# Side-chain substitutions in a nanobody against a YceD family protein

The surface covered by the binder consists mainly of β-strands, flanked by a helix and several loops, and mixes nonpolar side chains with charged ones. It belongs to a YceD family protein from unclassified Limnohabitans, and the sequence shown may be one domain of that protein. The binder is a 126-residue nanobody, numbered sequentially along its chain rather than by an antibody scheme. All structures and binding effects described here are inferred by computation, not observed in experiments.

Target: MQTPKNLHNLDIKAFAKAQTHLTGDTPVAAFERLAADCSGELTGHVSWVAQGAIDPEQRGKEDVWLHLEAKATVPLTCQRCLHPVPVALLIEQDFRFVADEATALAQDDASDEDLLVLEDSFDLMALIEDELLMGLPLVPMHEACLSERAPTSEEEEAILAEVKPNPFAVLASLKTGRH

Starting design: EVQLVESGGGLVQAGDSLRLSCTASGRTSDIRATAWFRQAPGKEREFVSVIMWRSGLTDYADSVRGRFSISADSAKNTVYLQMNSLKPEDTAVYYCAVVPKSRKYITLDAKNAYHWGQGTQVTVSS

Structure prediction before any mutation:
Amino acid sequence: MQTPKNLHNLDIKAFAKAQTHLTGDTPVAAFERLAADCSGELTGHVSWVAQGAIDPEQRGKEDVWLHLEAKATVPLTCQRCLHPVPVALLIEQDFRFVADEATALAQDDASDEDLLVLEDSFDLMALIEDELLMGLPLVPMHEACLSERAPTSEEEEAILAEVKPNPFAVLASLKTGRH
Amino acid sequence: EVQLVESGGGLVQAGDSLRLSCTASGRTSDIRATAWFRQAPGKEREFVSVIMWRSGLTDYADSVRGRFSISADSAKNTVYLQMNSLKPEDTAVYYCAVVPKSRKYITLDAKNAYHWGQGTQVTVSS
Repeated sequence: MQTPKNLHNLDIKAFAKAQTHLTGDTPVAAFERLAADCSGELTGHVSWVAQGAIDPEQRGKEDVWLHLEAKATVPLTCQRCLHPVPVALLIEQDFRFVADEATALAQDDASDEDLLVLEDSFDLMALIEDELLMGLPLVPMHEACLSERAPTSEEEEAILAEVKPNPFAVLASLKTGRH
Repeated sequence: EVQLVESGGGLVQAGDSLRLSCTASGRTSDIRATAWFRQAPGKEREFVSVIMWRSGLTDYADSVRGRFSISADSAKNTVYLQMNSLKPEDTAVYYCAVVPKSRKYITLDAKNAYHWGQGTQVTVSS
């Protein structure tokens, strides 16, 4: 179970019945909606674990369950200084699959786990992305932006690396035409 | 409520190792994750490492990956940070923090951790 196509089109019932355990390490850039919320260069990866089970809490119903863990650090735009701020995300969630949306709505408030509607084809990568998006802070900010403190040598090098190969280099060339 | 006690800091030479401990007491059954952060003079508090209590899932900041190792002893309610190949750049106050089970989504940002220890100083001389 290591083909990328199968991760977008899983038989979640079979996955759960087999008690399948998958792990992955997927580039952040492969998650298009998550990547669209990021700023700066996307070099990080999402590490994730997916574990299927049937009725793991012995509730007496043979429901399909999925345990999901994911971790990533993503660069977001600081809402104070507008420069990138690394944000670490950590997701640990249990999902129980139900027959229809009405059941999911009826049981949502009573369940610690999240409820999903059982379908013939399940997109695990989309679920991982949905959960990461739900984990994003509403107002990402540095604790103290560089304009409020002296940068370290590492921070200064990282800032210069991100700036030099951008359109402002063209503007700097026009100004350096004053030499 | 949860109380955290860090220990194991000290003064060492570059290349040395240290092991930090974070022992939790009180409502320890309400812990989802334990993380280490550090704050060097003139810098913001930054994420170092995290462990999830249920799964044992770990993560590390890039600056320490491969050198630091986090582990947990659930019988002692204690999380350890083994720090190998220490560099002067690792000099900081190290804080442990716990993330309660009530948090559905976790951002490992210094603004979002709920319970902090008082910190332990690590100084690495060259």

In the starting model, the binder's CDR2 lies against target E69, K71, L90 and E92. CDR3 forms backbone hydrogen bonds with target A88 and L90 and reaches the helix at E131, M134 and G135. Each variant is built from and compared with the incumbent, the best design up to that point. All substitutions are in the binder.

## The loops across the strands and helix

Predicted affinity following L57A with A110Y decreases sharply relative to the starting design. In CDR2, L57 rests against target E69 and L90, while A110 in CDR3 only grazes target E143. The variant has no reliable modelled pose, so its contacts are unknown. Either the lost leucine surface or the added aromatic bulk could be responsible.

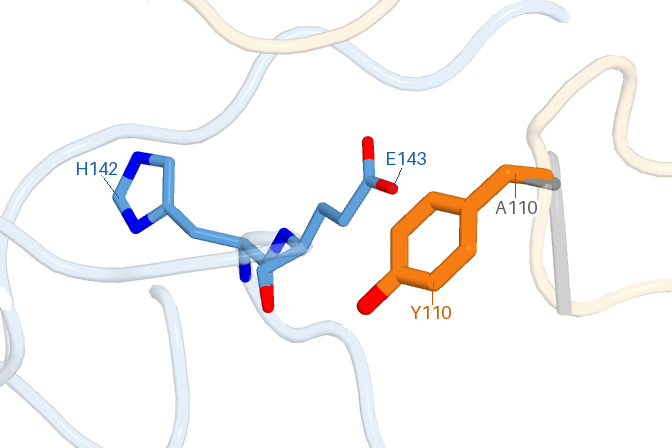
A110Y beside target H142 and E143, with the old side chain in gray, the new one in orange and target residues in blue. Only one of the repeated predictions is pictured each time, with dashes for its possible hydrogen bonds; a bond that most other predictions lack is treated as absent in the text.

The R32D and V50I variant is likely to bind much less avidly than the incumbent. R32 in CDR1 hydrogen-bonds to the backbone of target E92, and V50 in CDR2 touches target L90. Again the complex cannot be modelled with confidence. Aspartate may be repelled by the glutamate, or isoleucine may crowd L90, but the two effects cannot be separated.

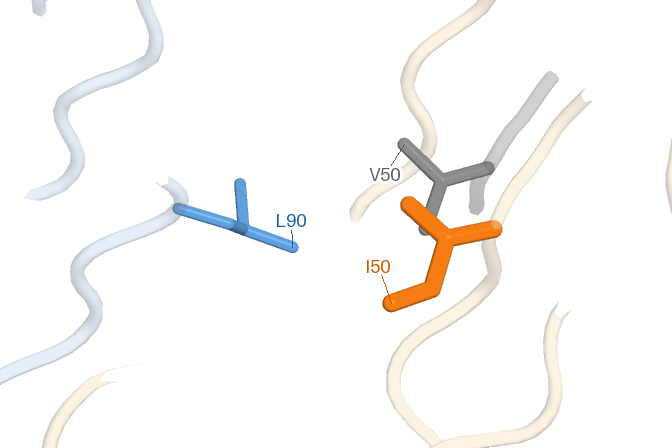
V50I and target L90.

In terms of binding, Y105P presumably makes the binder superior to the incumbent, and it is carried forward. The CDR3 tyrosine contacts target I91, E131, M134 and G135 and hydrogen-bonds to E131. Proline keeps I91, E131 and G135 but gives up the rest. The pose shifts, moving binder V50 from target L90 to K71 and breaking the salt bridge between binder K104 and target D114. The contacts do not explain the gain, although proline may stiffen the loop just before its strand-pairing segment.

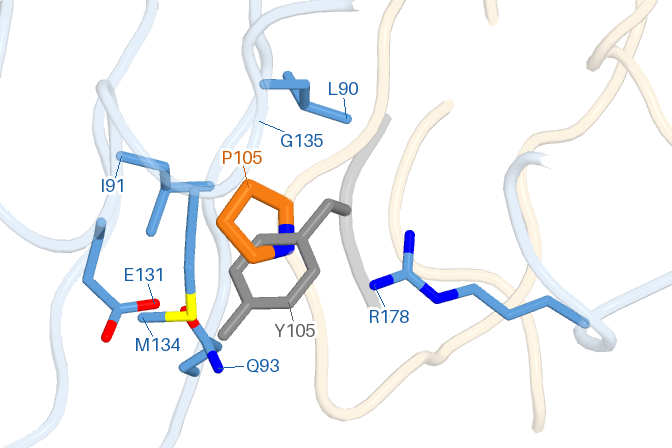
Y105P among target L90, I91, Q93, E131, M134 and G135.

## The strands around target E69 and L90

Once S55N is introduced, the predicted interaction weakens greatly. In CDR2, S55 touches target V49 and hydrogen-bonds to target E69 through both backbone and side chain. The asparagine variant yields no dependable pose. A longer amide may be unable to fit where the small hydroxyl does.

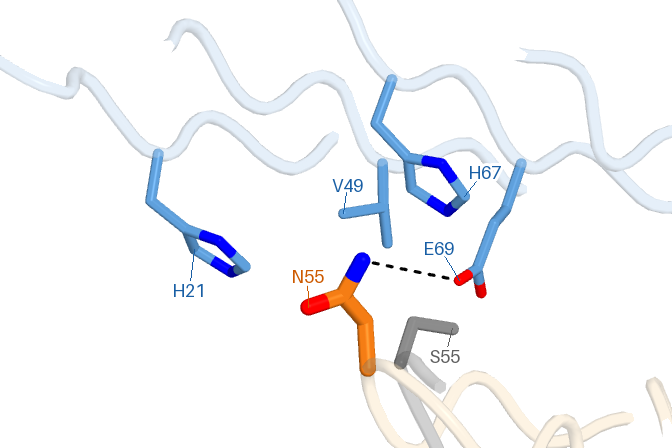
S55N near target V49, H67 and E69.

Consider A33L, which tends to worsen predicted binding. Both alanine and leucine at this CDR1 position only brush target L90. Elsewhere, binder L57 exchanges target V49 for K71, binder V50 leaves K71, and binder K111 gains a salt bridge to target E143. The added bulk may disturb neighboring loops without supplying useful contact of its own.

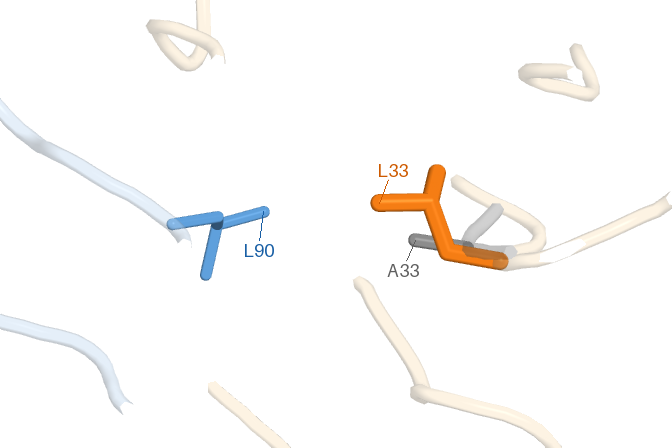
A33L and target L90.

Modelled affinity following V50S with I106E falls far below that of the incumbent. Serine replaces the valine's contact with target K71 by hydrogen bonds to it. In CDR3, glutamate keeps the backbone pairing with target L90 but loses the isoleucine's side-chain contact, and binder P105 leaves target G135. A charge beside nonpolar L90 is a plausible cost, although neither substitution is isolated.

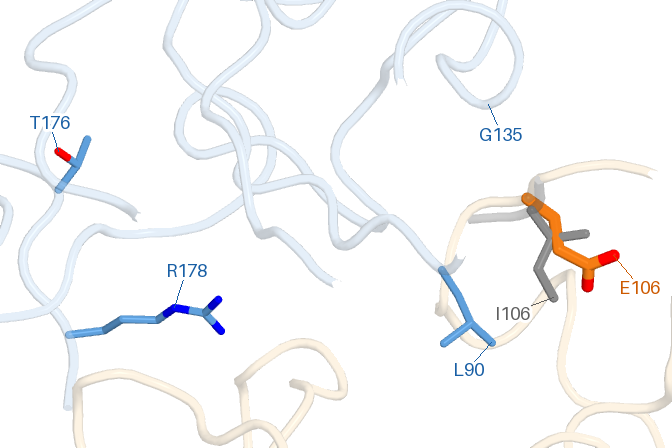
I106E with target L90, G135, T176 and R178.

The L108H variant is likely to bind far less avidly than the incumbent. This CDR3 leucine covers target A88 and L90 and pairs with the A88 backbone. Histidine still touches A88, but the backbone bond and L90 contact disappear and the pose shifts. The more polar, rigid ring apparently suits this nonpolar strand edge poorly.

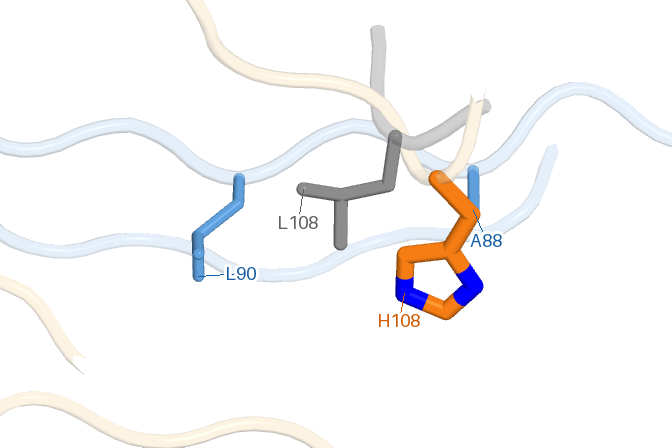
L108H against target A88 and L90.

For target binding, L57I with S102Y presumably leaves the binder markedly inferior to the incumbent. L57 lies on target S47, W48 and V49, whereas isoleucine leaves S47 and adds E69 and K71. In CDR3, S102 skims target E92 and Q93, and tyrosine only skims T176. Binder R103 loses its bonds to target Q93, D108 and S111, which suggests that CDR3 is displaced, but either substitution could contribute.

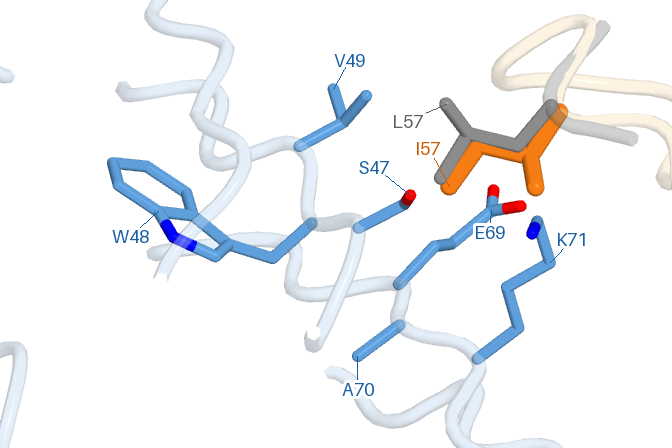
L57I among target S47, W48, V49, E69, A70 and K71.

Once L57S and I106P are introduced, the interaction is expected to weaken severely, and no trustworthy pose emerges. Serine removes most of the nonpolar surface that meets target S47, W48 and V49. Proline lacks an amide hydrogen and could disrupt the backbone pairing of I106 with target L90. Either change might suffice.

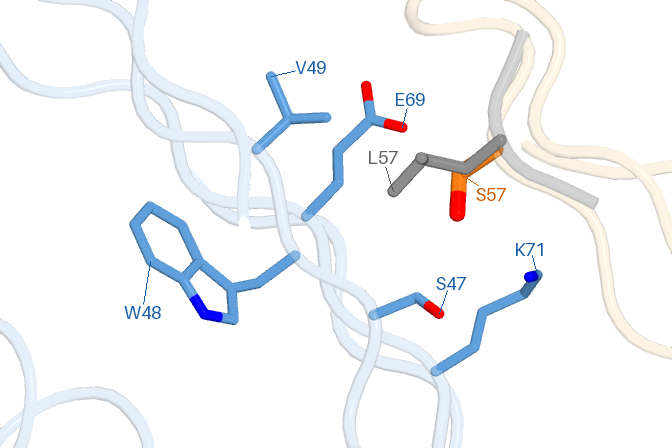
L57S, with the variant laid onto the earlier design's pose, near target S47, W48, V49, E69 and K71.

Consider I106L, which tends to reduce computed affinity. The backbone bond to target L90 survives, but the side-chain contact is lost, as it is with glutamate. Binder V50 and S55 also lose touch with target K71 and V49, respectively. Since leucine is similarly nonpolar, the shape of isoleucine probably matters, perhaps through a β-branch that favors an extended strand.

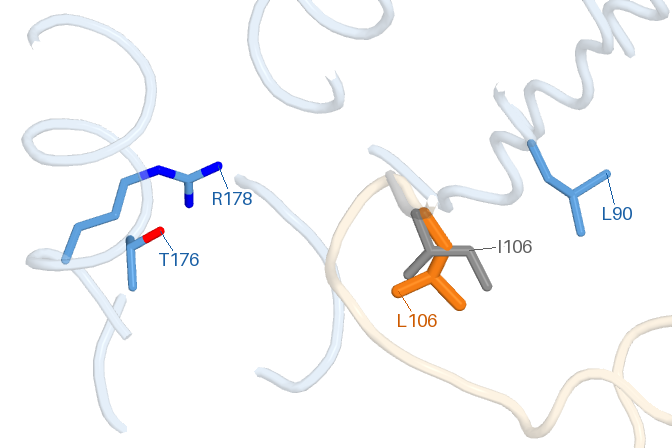
I106L with target L90, T176 and R178.

## The polar rim of the interface

Predicted affinity following R103L is approximately maintained, and the incumbent stays. This CDR3 arginine forms salt bridges with target D108 and D114, hydrogen-bonds to Q93 and the S111 backbone, and touches D112. Leucine makes no persistent contact, although binder K104 gains a hydrogen bond to target Q93. The arginine's network may therefore contribute little overall, as is common for solvent-exposed charge pairs.

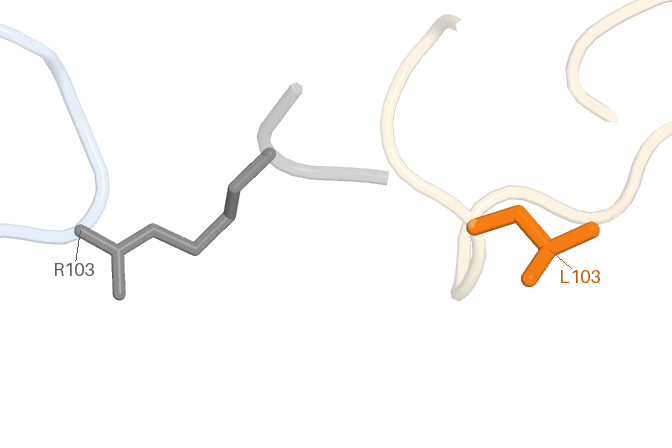
R103L, with the old binder laid onto the new pose and no target residue close enough to be drawn.

The A110V variant is likely to bind about as well as the incumbent and is not retained. Valine makes fuller contact with target E143 than alanine does. Framework residue E44 gains contact with target H142, and its charge no longer lies close to E143. These peripheral adjustments seem to matter little.

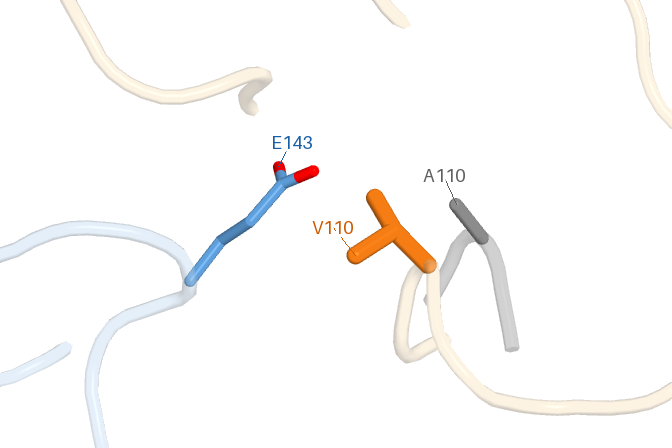
A110V beside target E143.

In terms of binding, D59E presumably makes the binder far superior, and this variant becomes the incumbent. The CDR2 aspartate merely touches target K71. Glutamate keeps that contact, forms a salt bridge with the lysine, and hydrogen-bonds to the backbone and side chain of target T73. Binder F47 also meets target A88, while binder R54 loses its salt bridge to target D94. The charge is unchanged, so the extra methylene probably supplies the reach needed to use it.

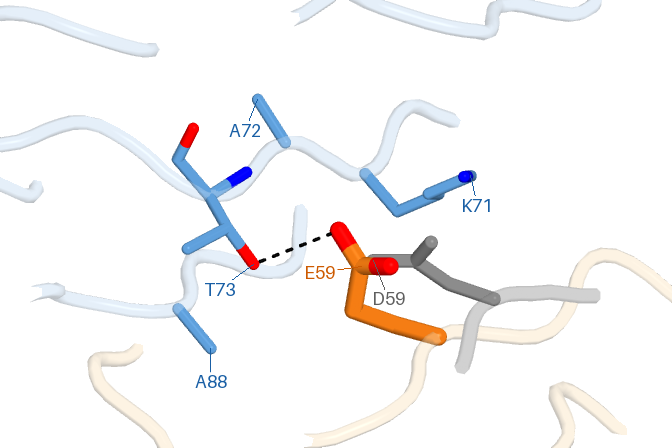
D59E with target K71, A72, T73 and A88.

Once R32Q and R103N are introduced, the modelled interaction strengthens, and both are carried forward. Q32 touches target E92, as the arginine does. N103 gives up the salt bridges to target D108 and D114, instead lying against Q93 and hydrogen-bonding to the backbones of D94 and D112. Binder R54 also gains contact with target E69. A short amide may suit these backbone groups, but the gain cannot be assigned to either substitution alone.

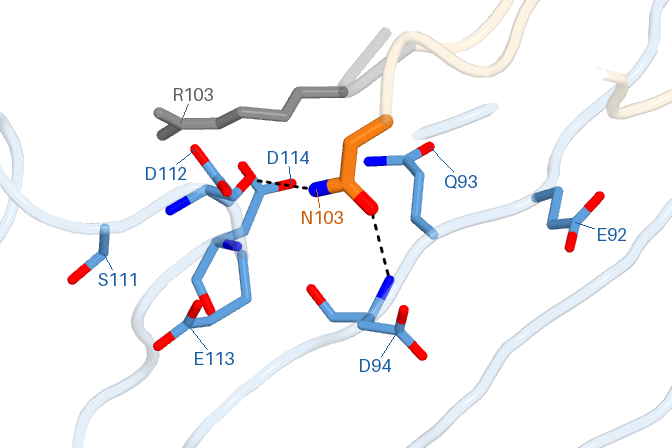
R103N among target E92, Q93, D94, S111, D112, E113 and D114.

Consider T107Q, which tends to leave predicted binding alone and is not adopted. The CDR3 threonine hydrogen-bonds to the backbone of target G135, whereas glutamine lies against target V87 and P137. The lost bond and added surface appear to offset each other.

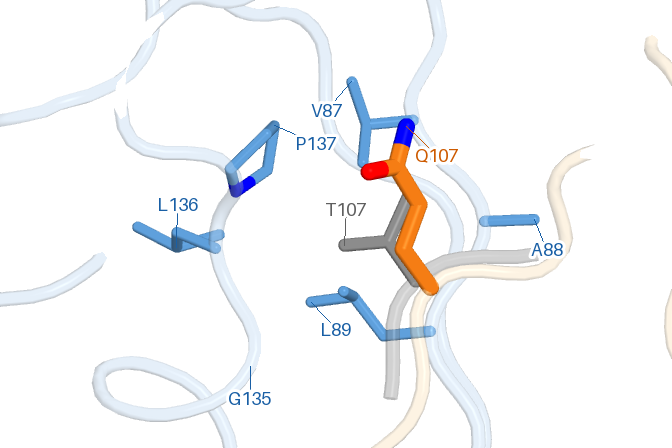
T107Q near target V87, A88, L89, G135, L136 and P137.

## CDR2 and the adjacent CDR1

Computed affinity following S55T decreases steeply against the incumbent. Threonine still touches and hydrogen-bonds to target E69, but loses serine's backbone bond to it and the contact with target V49. The pose shifts, and binder F47, R54 and N103 each lose contact area. Together with S55N, this suggests that the site has little room for anything larger than serine.

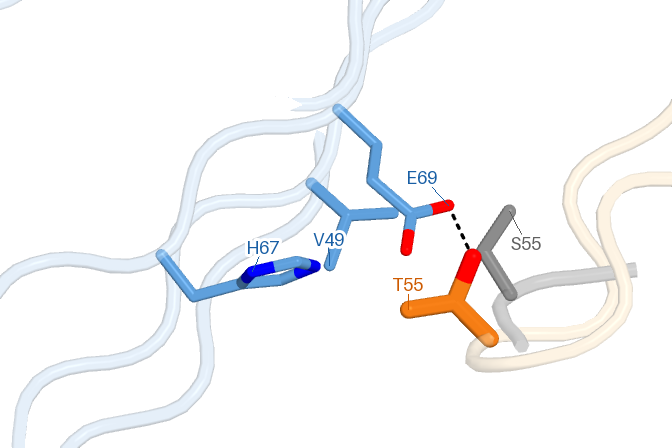
S55T near target V49, H67 and E69.

The M52F variant is likely to bind much less avidly than the incumbent. This CDR2 methionine spans target E69, L90 and E92, while phenylalanine misses E92. Binder R54 loses contact with target E69, and S55 loses its backbone bond to the same residue. A rigid ring probably cannot follow the surface as the flexible methionine does.

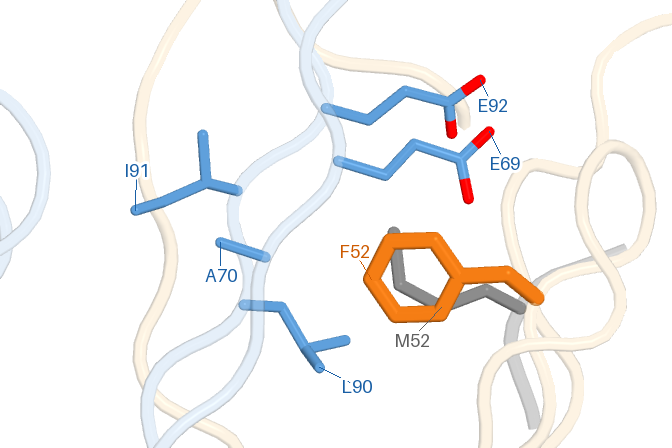
M52F with target E69, A70, L90, I91 and E92.

On the present incumbent, A33L presumably makes the binder greatly inferior, a larger penalty than before. Position 33 again has only marginal contact with target L90, yet the pose shifts. Binder E59 loses its bond to the target T73 backbone, and F47 leaves target A88. New hydrogen bonds from binder Q32 and N103 apparently do not compensate. Both results are consistent with indirect crowding by the leucine.

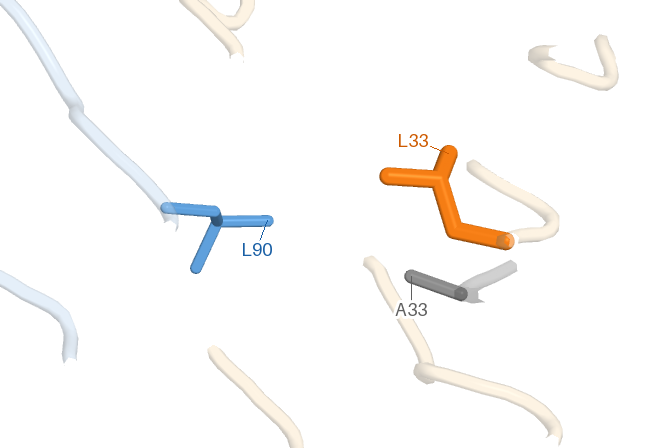
A33L beside target L90.

## What the target favors

The best design overall carries R32Q, D59E, R103N and Y105P. It has a confidently modelled interface and is predicted to bind far better than the starting design.

Final design: EVQLVESGGGLVQAGDSLRLSCTASGRTSDIQATAWFRQAPGKEREFVSVIMWRSGLTEYADSVRGRFSISADSAKNTVYLQMNSLKPEDTAVYYCAVVPKSNKPITLDAKNAYHWGQGTQVTVSS

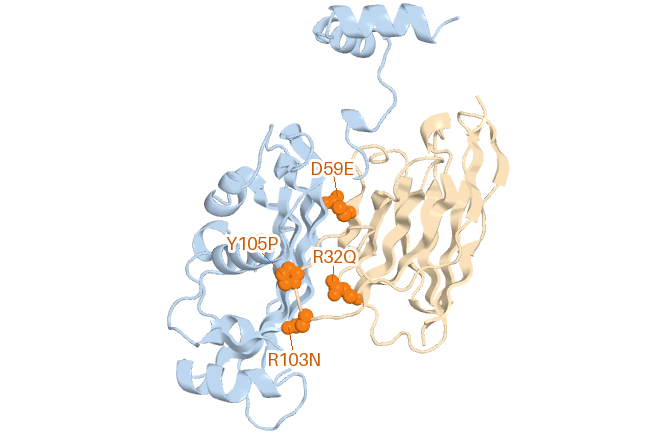
The final complex, with the target in pale blue, the binder in pale orange and side chains that differ from the start as orange spheres.

The predictions favor a closely fitted nonpolar center over target A88 and L90. Binder I106 and L108 provide both backbone pairing and aliphatic contact there, and flexible M52 extends the coverage to target E69 and E92. Along CDR2, they favor a small serine at 55 against target E69 and a glutamate at 59 long enough to engage target K71 and T73. Leucine at 57 is a reasonable choice to keep, although its replacements appear only alongside other substitutions.

Proline is preferred to tyrosine at binder position 105, against the target helix. Neutral amides at 32 and 103 are favored as a pair, so the acidic rim does not appear to require arginines at these positions. Positions 103, 107 and 110 each tolerate some variation.

The predictions disfavor added bulk at binder positions 33 and 55, an aromatic ring at 52, histidine at 108 and even leucine in place of isoleucine at 106. Across the center of this interface, precise side-chain shape and intact backbone hydrogen bonds appear more valuable than greater size.